# A nanobody against a Cyanovirin-N domain-containing protein

The starting design is a nanobody that rests all three CDR loops on a Cyanovirin-N domain-containing protein, at a site made mostly of strands. Structures and binding effects here are computed estimates, none tested by experiment.

Target: MSFAASAQNIWLEDGHILVASVQDREGNWQESRIDLDEFIGNEDGWFMWDGVNFSHSANGIQLDGTHLTAELPMRDGGYRERQGIELNDRISNIDGQLVFN

Starting binder: QVQLQESGGGLVQAGGSLRLSCAASERLGPGFIEGWYRQAPGKEREFVATIYSRGSTKYADSVKGRFTISRDNAKNTVYLQMNSLKPEDTAVYYCAARLAGLPEDDGYWGQGTQVTVSS

A model of the two together, with the target as the first chain:
Amino acid sequence: MSFAASAQNIWLEDGHILVASVQDREGNWQESRIDLDEFIGNEDGWFMWDGVNFSHSANGIQLDGTHLTAELPMRDGGYRERQGIELNDRISNIDGQLVFN
Amino acid sequence: QVQLQESGGGLVQAGGSLRLSCAASERLGPGFIEGWYRQAPGKEREFVATIYSRGSTKYADSVKGRFTISRDNAKNTVYLQMNSLKPEDTAVYYCAARLAGLPEDDGYWGQGTQVTVSS
């Protein structure tokens, strides 16, 4: 289940660690962290799932709700105009823990 | 503009199989997420399956174990193999492609192909 509907206080630690207060199955709020550098990468200036270490080369990392944006380097040099990736697509809240699926 | 064209729909008996194809008019970049959706008469469009640029997949619970999404990058084509079909699978099936940072509605959509499963 996507995490956005059961989460609050969503932010990025160090530009790559997603932190949120999420509800467990009893409705209690649990703080949970997940390192997006384990699941998100860069291909030719585009965000991609199932990659790694996007933050190592990203400029201007921003999080707006669940929408992560940054400028990423292209294969031929330079940076692509700001791109985004919707975290709610692959990050879920399972019983008070953020998980990648 | 990218155009998506579905094919492979039709009438099939329950328990049967169909393979849908979605051909893109040009190669999509690595930032695109591709998938299948369906809409039965009088119902909202629902998610069926997604394939990500490195080949991982997600499925709706109602189709897990029966449907398989795959992609042939050389042909710019995404497939949906549908096995063990049920009458409840009857719908217009749409393929879609979108950049990872865009909402589903802002992506490219095919015209749809009808799948009808008779009991």
């Amino acid at each position: 289940m996507s995490f956005a509907a059961s989460a609050q206080n969503i932010w990025l630690e160090d530009g790559h660690i997603l932190v949120a207060s999420v509800q467990d199955r009893e409705g209690n709020w649990q703080e949970s962290r997940i390192d997006l550098d384990e699941f998100i990468g860069n291909e030719d200036g585009w965000f991609m799932w199932d990659g790694v270490n996007f933050s190592h080369s990203a400029n201007g990392i921003q999080l707006d709700g669940t929408h992560l944006t940054a400028e990423l380097p292209m294969r031929d040099g330079g940076y692509r105009e700001r791109q985004g990736i919707e975290l709610n697509d692959r990050i879920s809240n399972i019983d008070g823990q953020l998980v990648f699926n | 503009q990218v155009q998506l064209q579905e094919s492979g729909g039709g009438l099939v008996q329950a328990g049967g199989s169909l393979r849908l194809s979605c051909a893109a008019s040009e190669r999509l970049g690595p930032g695109f997420i591709e998938g299948w959706y369906r809409q039965a008469p009088g119902k909202e469009r629902e998610f069926v399956a997604t394939i990500y640029s490195r080949g991982s997949t997600k499925y709706a619970d109602s189709v897990k174990g029966r449907f398989t999404i795959s992609r042939d990058n050389a042909k710019n084509t995404v497939y949906l193999q549908m096995n063990s079909l049920k009458p409840e699978d009857t719908a217009v099936y749409y393929c879609a492609a979108r950049l990872a940072g865009l909402p589903e509605d802002d992506g490219y959509w095919g015209q749809g192909t009808q799948v009808t499963v008779s009991s």

Numbering runs sequentially along each chain, without an antibody scheme.

In CDR1, binder Pro30 lies against target Glu43 and Trp46. In CDR2, binder Tyr52 rests on target Trp49 and Arg90, and binder Arg54 lies along target Met48 and Asp50, hydrogen-bonding to the latter's backbone. Further hydrogen bonds join binder Ser56 to target Asp50 and Arg90, and binder Lys58 to the backbone of target Asp89.

In CDR3, binder Arg98 forms a salt bridge with target Asp89, and binder Leu99 leans on target Trp46. Binder Ala100 touches target Ile85 and pairs backbone to backbone with target Glu86. The backbone of binder Gly101 hydrogen-bonds to target His67 and Gly84.

## CDR2 and its neighbors

What happens when the first round swaps in Y52R, S56Y and K58Q? The variant is far inferior to the start by the score. It has no reliable pose, so its new contacts are unknown. Plausibly, an arginine replacing the ring beside target Arg90 is repelled, while tyrosine is too large for serine's place by target Asp50.

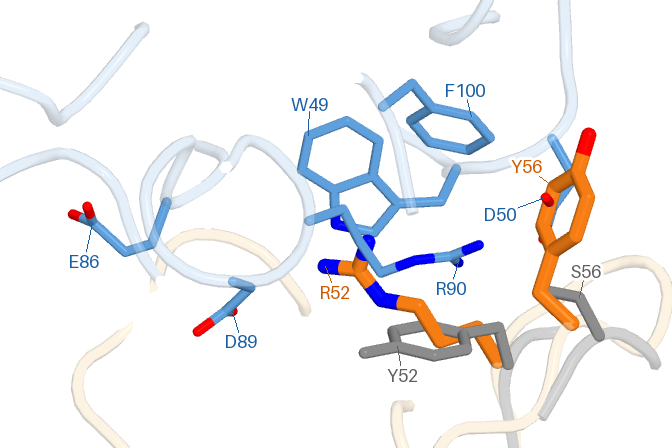
Y52R and S56Y overlaid on the earlier pose, with old side chains gray, new ones orange, and target residues, including Trp49, Asp50 and Arg90, blue. Each close-up shows one of several predicted models, with close polar atoms joined by dashes; the text follows the consensus of the predictions, so the two can differ.

How do I33V and S53R fare? The calculation strongly disfavors them and cannot place the binder with confidence. Binder Ile33 only grazes target Trp49 and Asp89, as binder Ser53 does target Met48, and such faint contacts do not explain the loss.

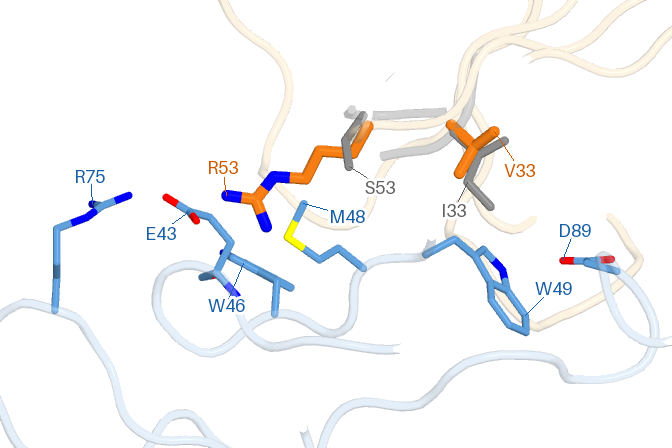
S53R and I33V on the earlier pose, near target Glu43, Met48, Trp49 and Asp89.

What about S56K with G101M? This pair is also far inferior by the score, with an uncertain pose. Lysine brings positive charge to where serine bonds with target Arg90. Methionine adds bulk where the binder's backbone meets target His67 and Gly84. Either could be responsible.

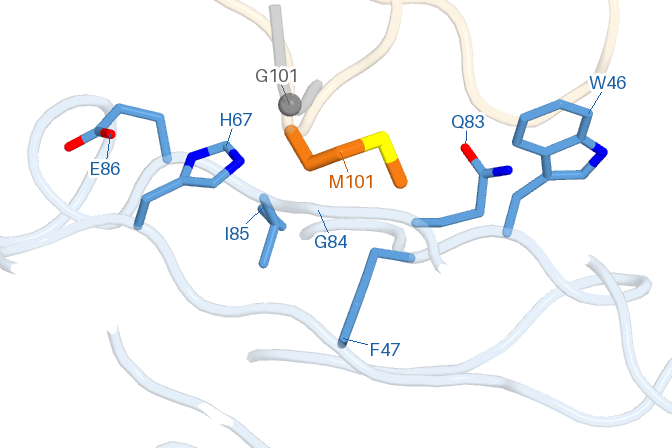
G101M on the earlier pose, beside target His67, Gln83 and Gly84.

## CDR3 and the target's strands

What follows from I33L, R98D and L99V? They are heavily disfavored by the calculation, and no dependable complex emerges. Aspartate replaces the salt bridge partner of target Asp89 with a like charge, which makes it a natural suspect. The shorter valine may also reach target Trp46 less well than leucine.

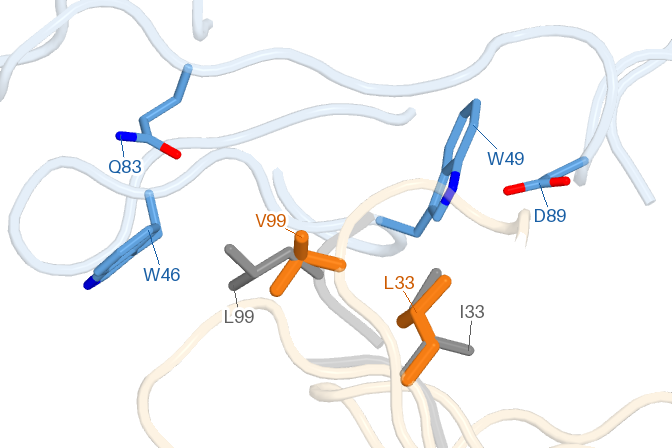
L99V and I33L on the earlier pose, with target Trp46, Trp49 and Asp89.

How does the design respond to G29P, G31P and A100S? By the score it becomes much inferior, and its placement is unresolved. Binder Gly29 has no steady contact, while binder Gly31 brushes target Trp46 and Phe47. Prolines restrict a loop's shape, and serine puts a hydroxyl by nonpolar target Ile85, but these effects cannot be separated.

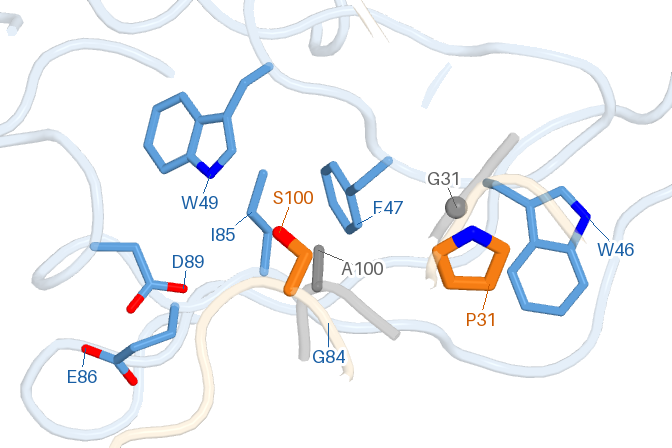
G31P and A100S on the earlier pose, near target Trp46, Phe47 and Ile85.

Where do Y52M and G101N lead? The calculation disfavors them by a wide margin and gives no trustworthy pose. Methionine lacks the flat ring that lies on target Trp49 and Arg90. Asparagine may crowd the close approach that glycine makes to target Gly84.

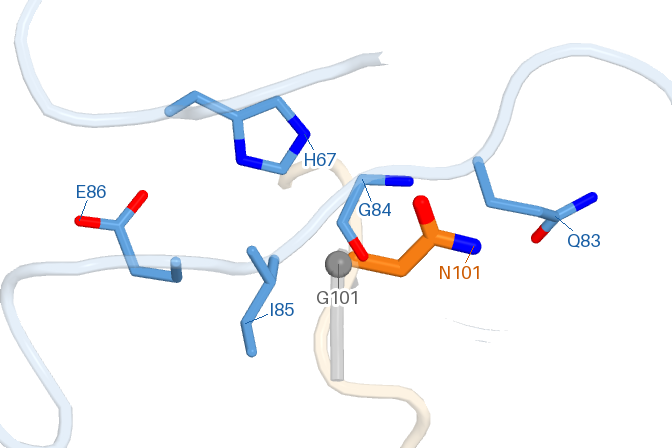
G101N on the earlier pose, beside target His67, Gly84 and Glu86.

## Around target Met48, Ile85 and Asp89

What do S53Y and P103S do? The result is superior by the score, and both swaps are carried forward in the best design so far. Where serine hardly reaches target Met48, binder Tyr53 now packs against it, and aromatic rings generally suit methionine's polarizable sulfur. Binder Lys58 also gains a hydrogen bond to target Asn101. Binder position 103 has no steady contact before or after, so tyrosine is the likelier contributor, although it is not tested alone.

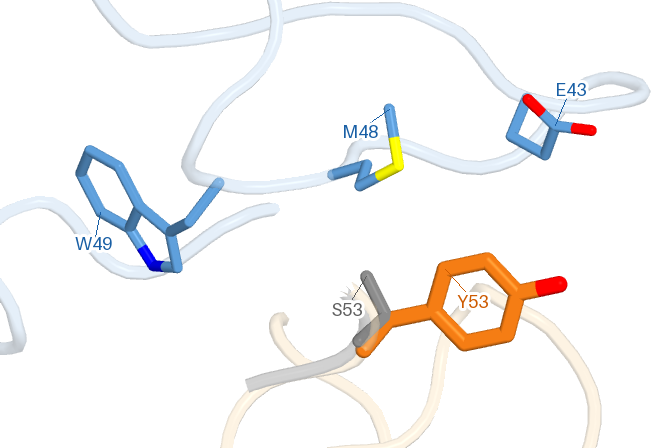
S53Y with target Glu43, Met48 and Trp49.

On this new base, how do G29P and A100P perform? The pair is strongly disfavored by the calculation, leaving no reliable pose. Binder Gly29 has no lasting contact to lose, whereas binder Ala100 touches target Ile85 and bonds to the backbone of target Glu86. Both loops become more constrained, but the contacts do not reveal why this combination suffers.

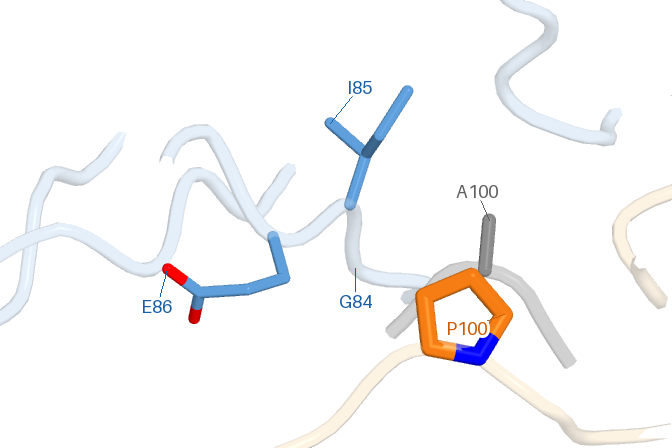
A100P on the earlier pose, beside target Gly84, Ile85 and Glu86.

What comes of S56H, K58H and A100S? The variant is far inferior by the score to the best design so far, and its position is unclear. Histidine is bulkier than serine and shorter than lysine, so it may miss their hydrogen bonds to target Asp50, Arg90, Asp89 and Asn101. Serine again adds polarity beside target Ile85.

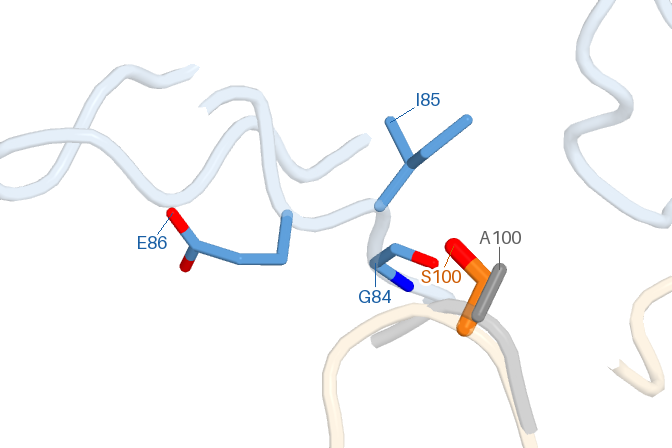
A100S on the earlier pose, next to target Gly84, Ile85 and Glu86.

How does R98K combine with G101N? The calculation sharply disfavors the combination and settles on no firm pose. Lysine keeps the positive charge facing target Asp89 but lacks arginine's broad, forked tip. Since G101N also appears in an earlier losing variant, the lysine cannot be singled out.

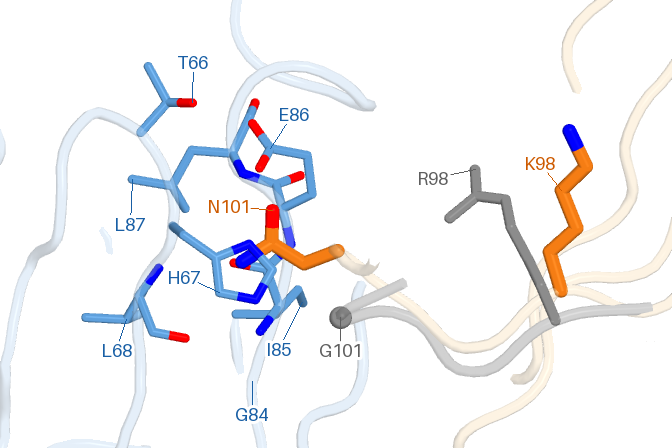
G101N and R98K on the earlier pose, near target His67, Gly84 and Glu86.

And G31V, K58H and G101Y? These prove greatly inferior by the score, with no convincing placement. Glycines close to the target take on bulky side chains, which could obstruct the approach to target Trp46 and Gly84. Histidine may also fall short of lysine's partners, target Asp89 and Asn101.

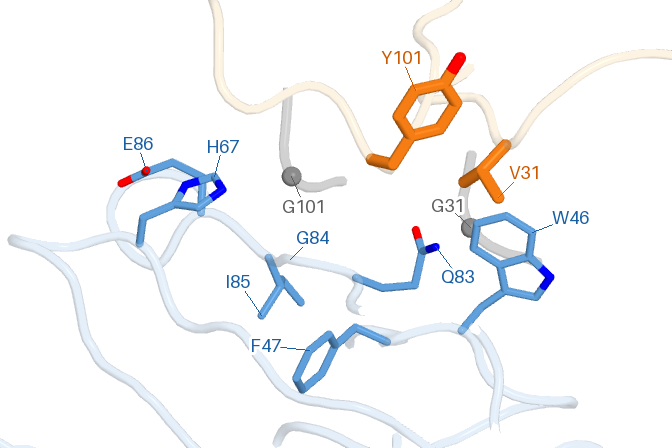
G101Y and G31V on the earlier pose, with target Trp46, Phe47, His67 and Gly84.

## The loops and the rim of the interface

What is the effect of G29P with G107A? The variant is strongly disfavored by the calculation and has no dependable pose. Neither binder glycine touches the target steadily, so lost contacts offer no explanation. A change in loop shape is possible, because glycine permits backbone angles that other residues resist.

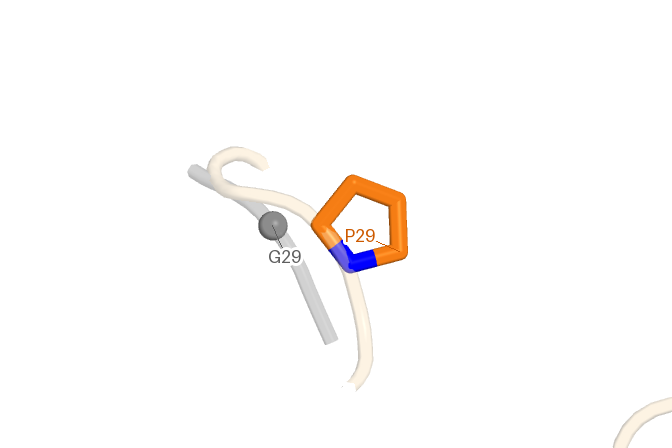
G29P on the earlier pose, with no target residue close enough to draw.

How do R54Y, S56N and A100N compare with the best design so far? They are much inferior by the score, and the pose is uncertain. Tyrosine removes a positive side chain lying along target Met48 and acidic Asp50. The asparagines may fit poorly where small residues meet target Asp50 and Ile85.

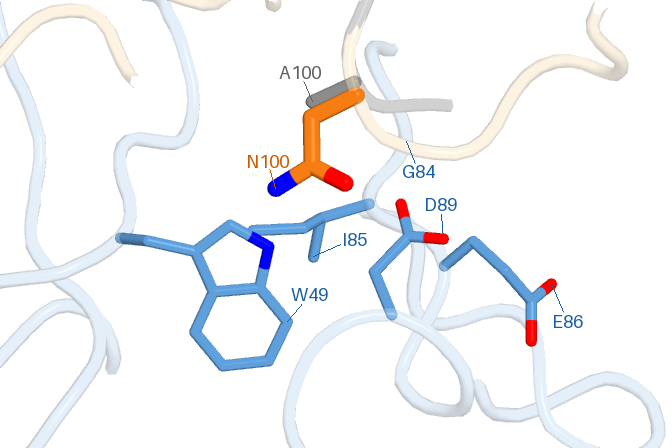
A100N on the earlier pose, near target Trp49, Ile85 and Glu86.

What happens with just G31P and A100S? The calculation heavily disfavors them and yields no reliable complex. Both belong to an earlier losing trio, and here the loss occurs without G29P. Stiffening beside target Trp46 and Phe47, or a hydroxyl against target Ile85, could account for it.

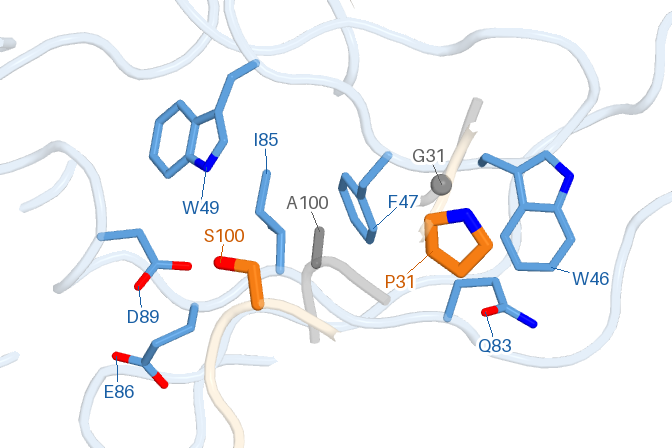
A100S and G31P on the earlier pose, with target Trp46, Phe47 and Ile85.

What if G29P is paired with D106F? By the score this is far inferior, with the binder's placement in doubt. Neither original residue holds a steady target contact. Trading a charge for an oily ring might disturb CDR3, but the contacts leave the result unexplained.

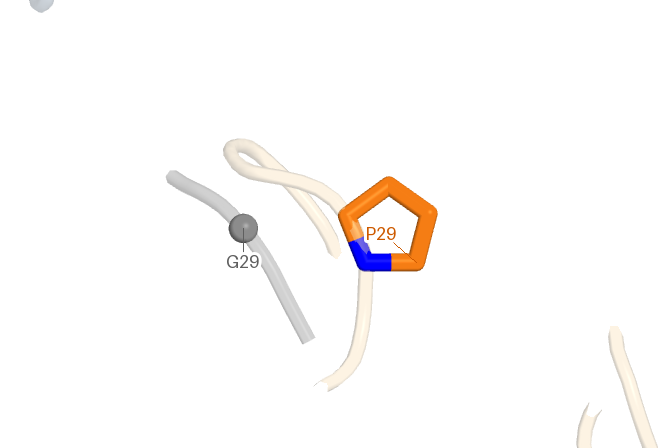
G29P overlaid on the earlier pose, without any target residue in drawing range.

What do G29P, A100P and G107A do together? The calculation strongly favors them, and all three join the best design so far. Binder Pro29 now rests on target Trp46, where glycine made no steady contact. Binder Pro100 keeps alanine's packing against target Ile85 and its backbone bond to target Glu86, and also reaches target Phe47. Binder Ala107 still has no steady contact, while binder Tyr53 gains packing and a hydrogen bond with target Glu43.

Proline rings sit well against aromatic side chains, and proline's carbonyl can still accept a hydrogen bond. Yet G29P with only A100P, or with only G107A, is far inferior on the same base. The benefit therefore depends on the combination, perhaps because binder Pro100 and Ala107 jointly shape CDR3.

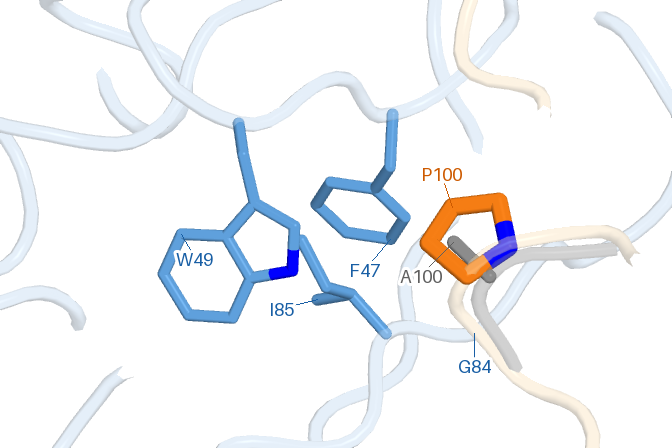
A100P with target Phe47, Trp49, Gly84 and Ile85.

## The target's stretch from Glu43 to Asp50

How does this design take Y52L, R54K and S56T? It becomes far inferior by the score and loses its well-defined pose. Leucine offers target Trp49 and Arg90 no aromatic face, lysine gives target Met48 and Asp50 less surface than arginine, and threonine adds a methyl beside the hydrogen bond to target Asp50. Any of these modest differences may matter.

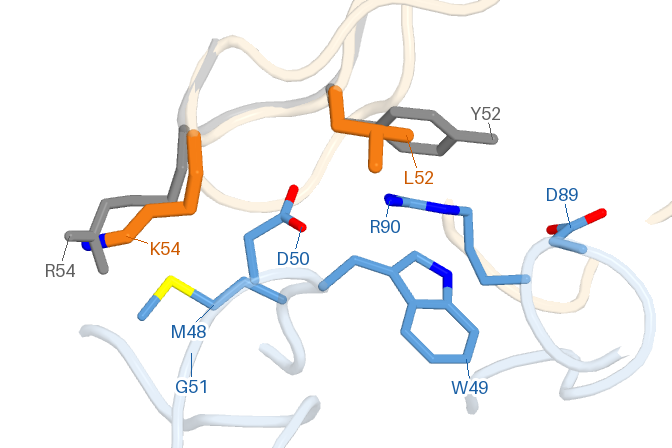
R54K and Y52L on the earlier pose, near target Met48, Trp49, Asp50 and Arg90.

What results from G31P and D106F with the reversal P100A? The calculation strongly disfavors the set, though it still yields a pose. Binder Pro31 packs against target Trp46 and Met48, where glycine only skimmed target Phe47 and Met48. Binder Tyr52 gains packing and a hydrogen bond with target Asp89, and binder Arg54 bonds to the backbone of target Asp50.

However, binder Ala100 no longer reaches target Phe47, binder Pro30 leaves target Trp46, and binder Tyr53 loses its hydrogen bond to target Glu43. Binder position 106 remains without steady contact. These losses may outweigh the gains, so new contacts alone do not guarantee a better design.

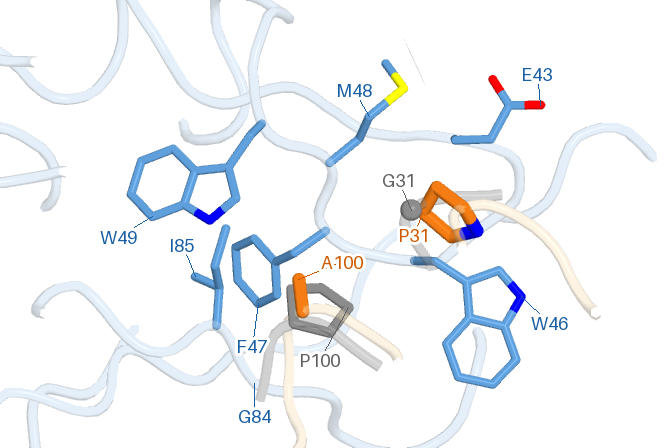
P100A and G31P with target Trp46, Phe47, Met48 and Ile85.

Where do P30G, G31L and Y53D leave the design? It is much inferior by the score, with no credible placement. Glycine removes the ring lying on target Glu43 and Trp46, and leucine adds bulk near target Phe47. Aspartate gives up tyrosine's packing against target Met48 and probably repels target Glu43.

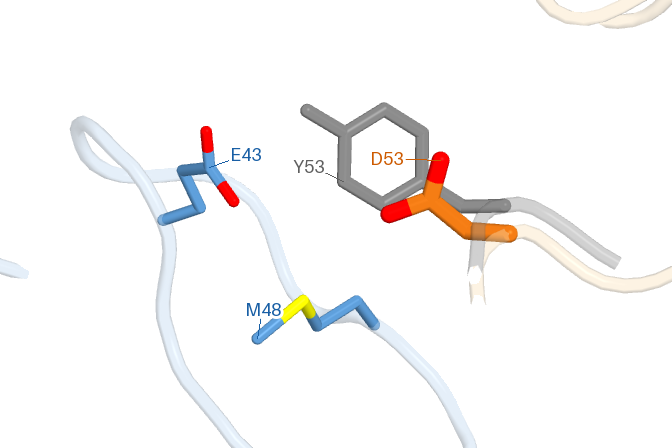
Y53D on the earlier pose, beside target Glu43 and Met48.

## The whole interface

The best design overall carries G29P, S53Y, A100P, P103S and G107A. It is far superior to the start by the score, and its interface is predicted with confidence.

Final binder: QVQLQESGGGLVQAGGSLRLSCAASERLPPGFIEGWYRQAPGKEREFVATIYYRGSTKYADSVKGRFTISRDNAKNTVYLQMNSLKPEDTAVYYCAARLPGLSEDDAYWGQGTQVTVSS

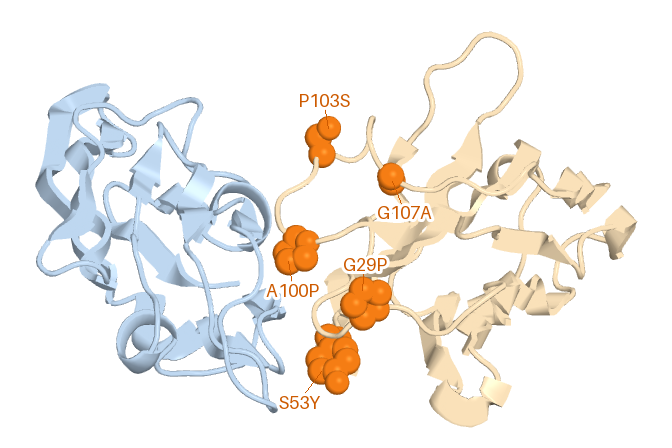
The final complex, with the target pale blue, the binder pale orange and side chains that differ from the start as orange spheres.

The predictions favor rings and nonpolar side chains over this target's exposed hydrophobic residues. Binder Pro29, Pro30 and Leu99 gather around target Trp46, binder Pro100 covers target Phe47 and Ile85, and binder Tyr52 lies on target Trp49 and Arg90. Binder Tyr53 supplies both packing for target Met48 and a hydrogen bond for target Glu43. The prolines at binder positions 29 and 100 are favored only as a set with Ala107.

Around that packing, the favored designs meet acidic residues with positive or small polar partners: binder Arg98 for target Asp89, and binder Arg54 and Ser56 for target Asp50. Binder Lys58 reaches the backbone of target Asp89 and also target Asn101, despite the like charge of nearby target Arg90. Binder Pro100 and Gly101 pair with the backbone of target Glu86 and Gly84.

The predictions argue against enlarging binder Gly31, Ser56 or Gly101, removing the ring at binder position 52, putting a polar side chain at 100, or placing an acid at 53 or 98. Each of these swaps comes with others, so the cautions are inferences from combinations.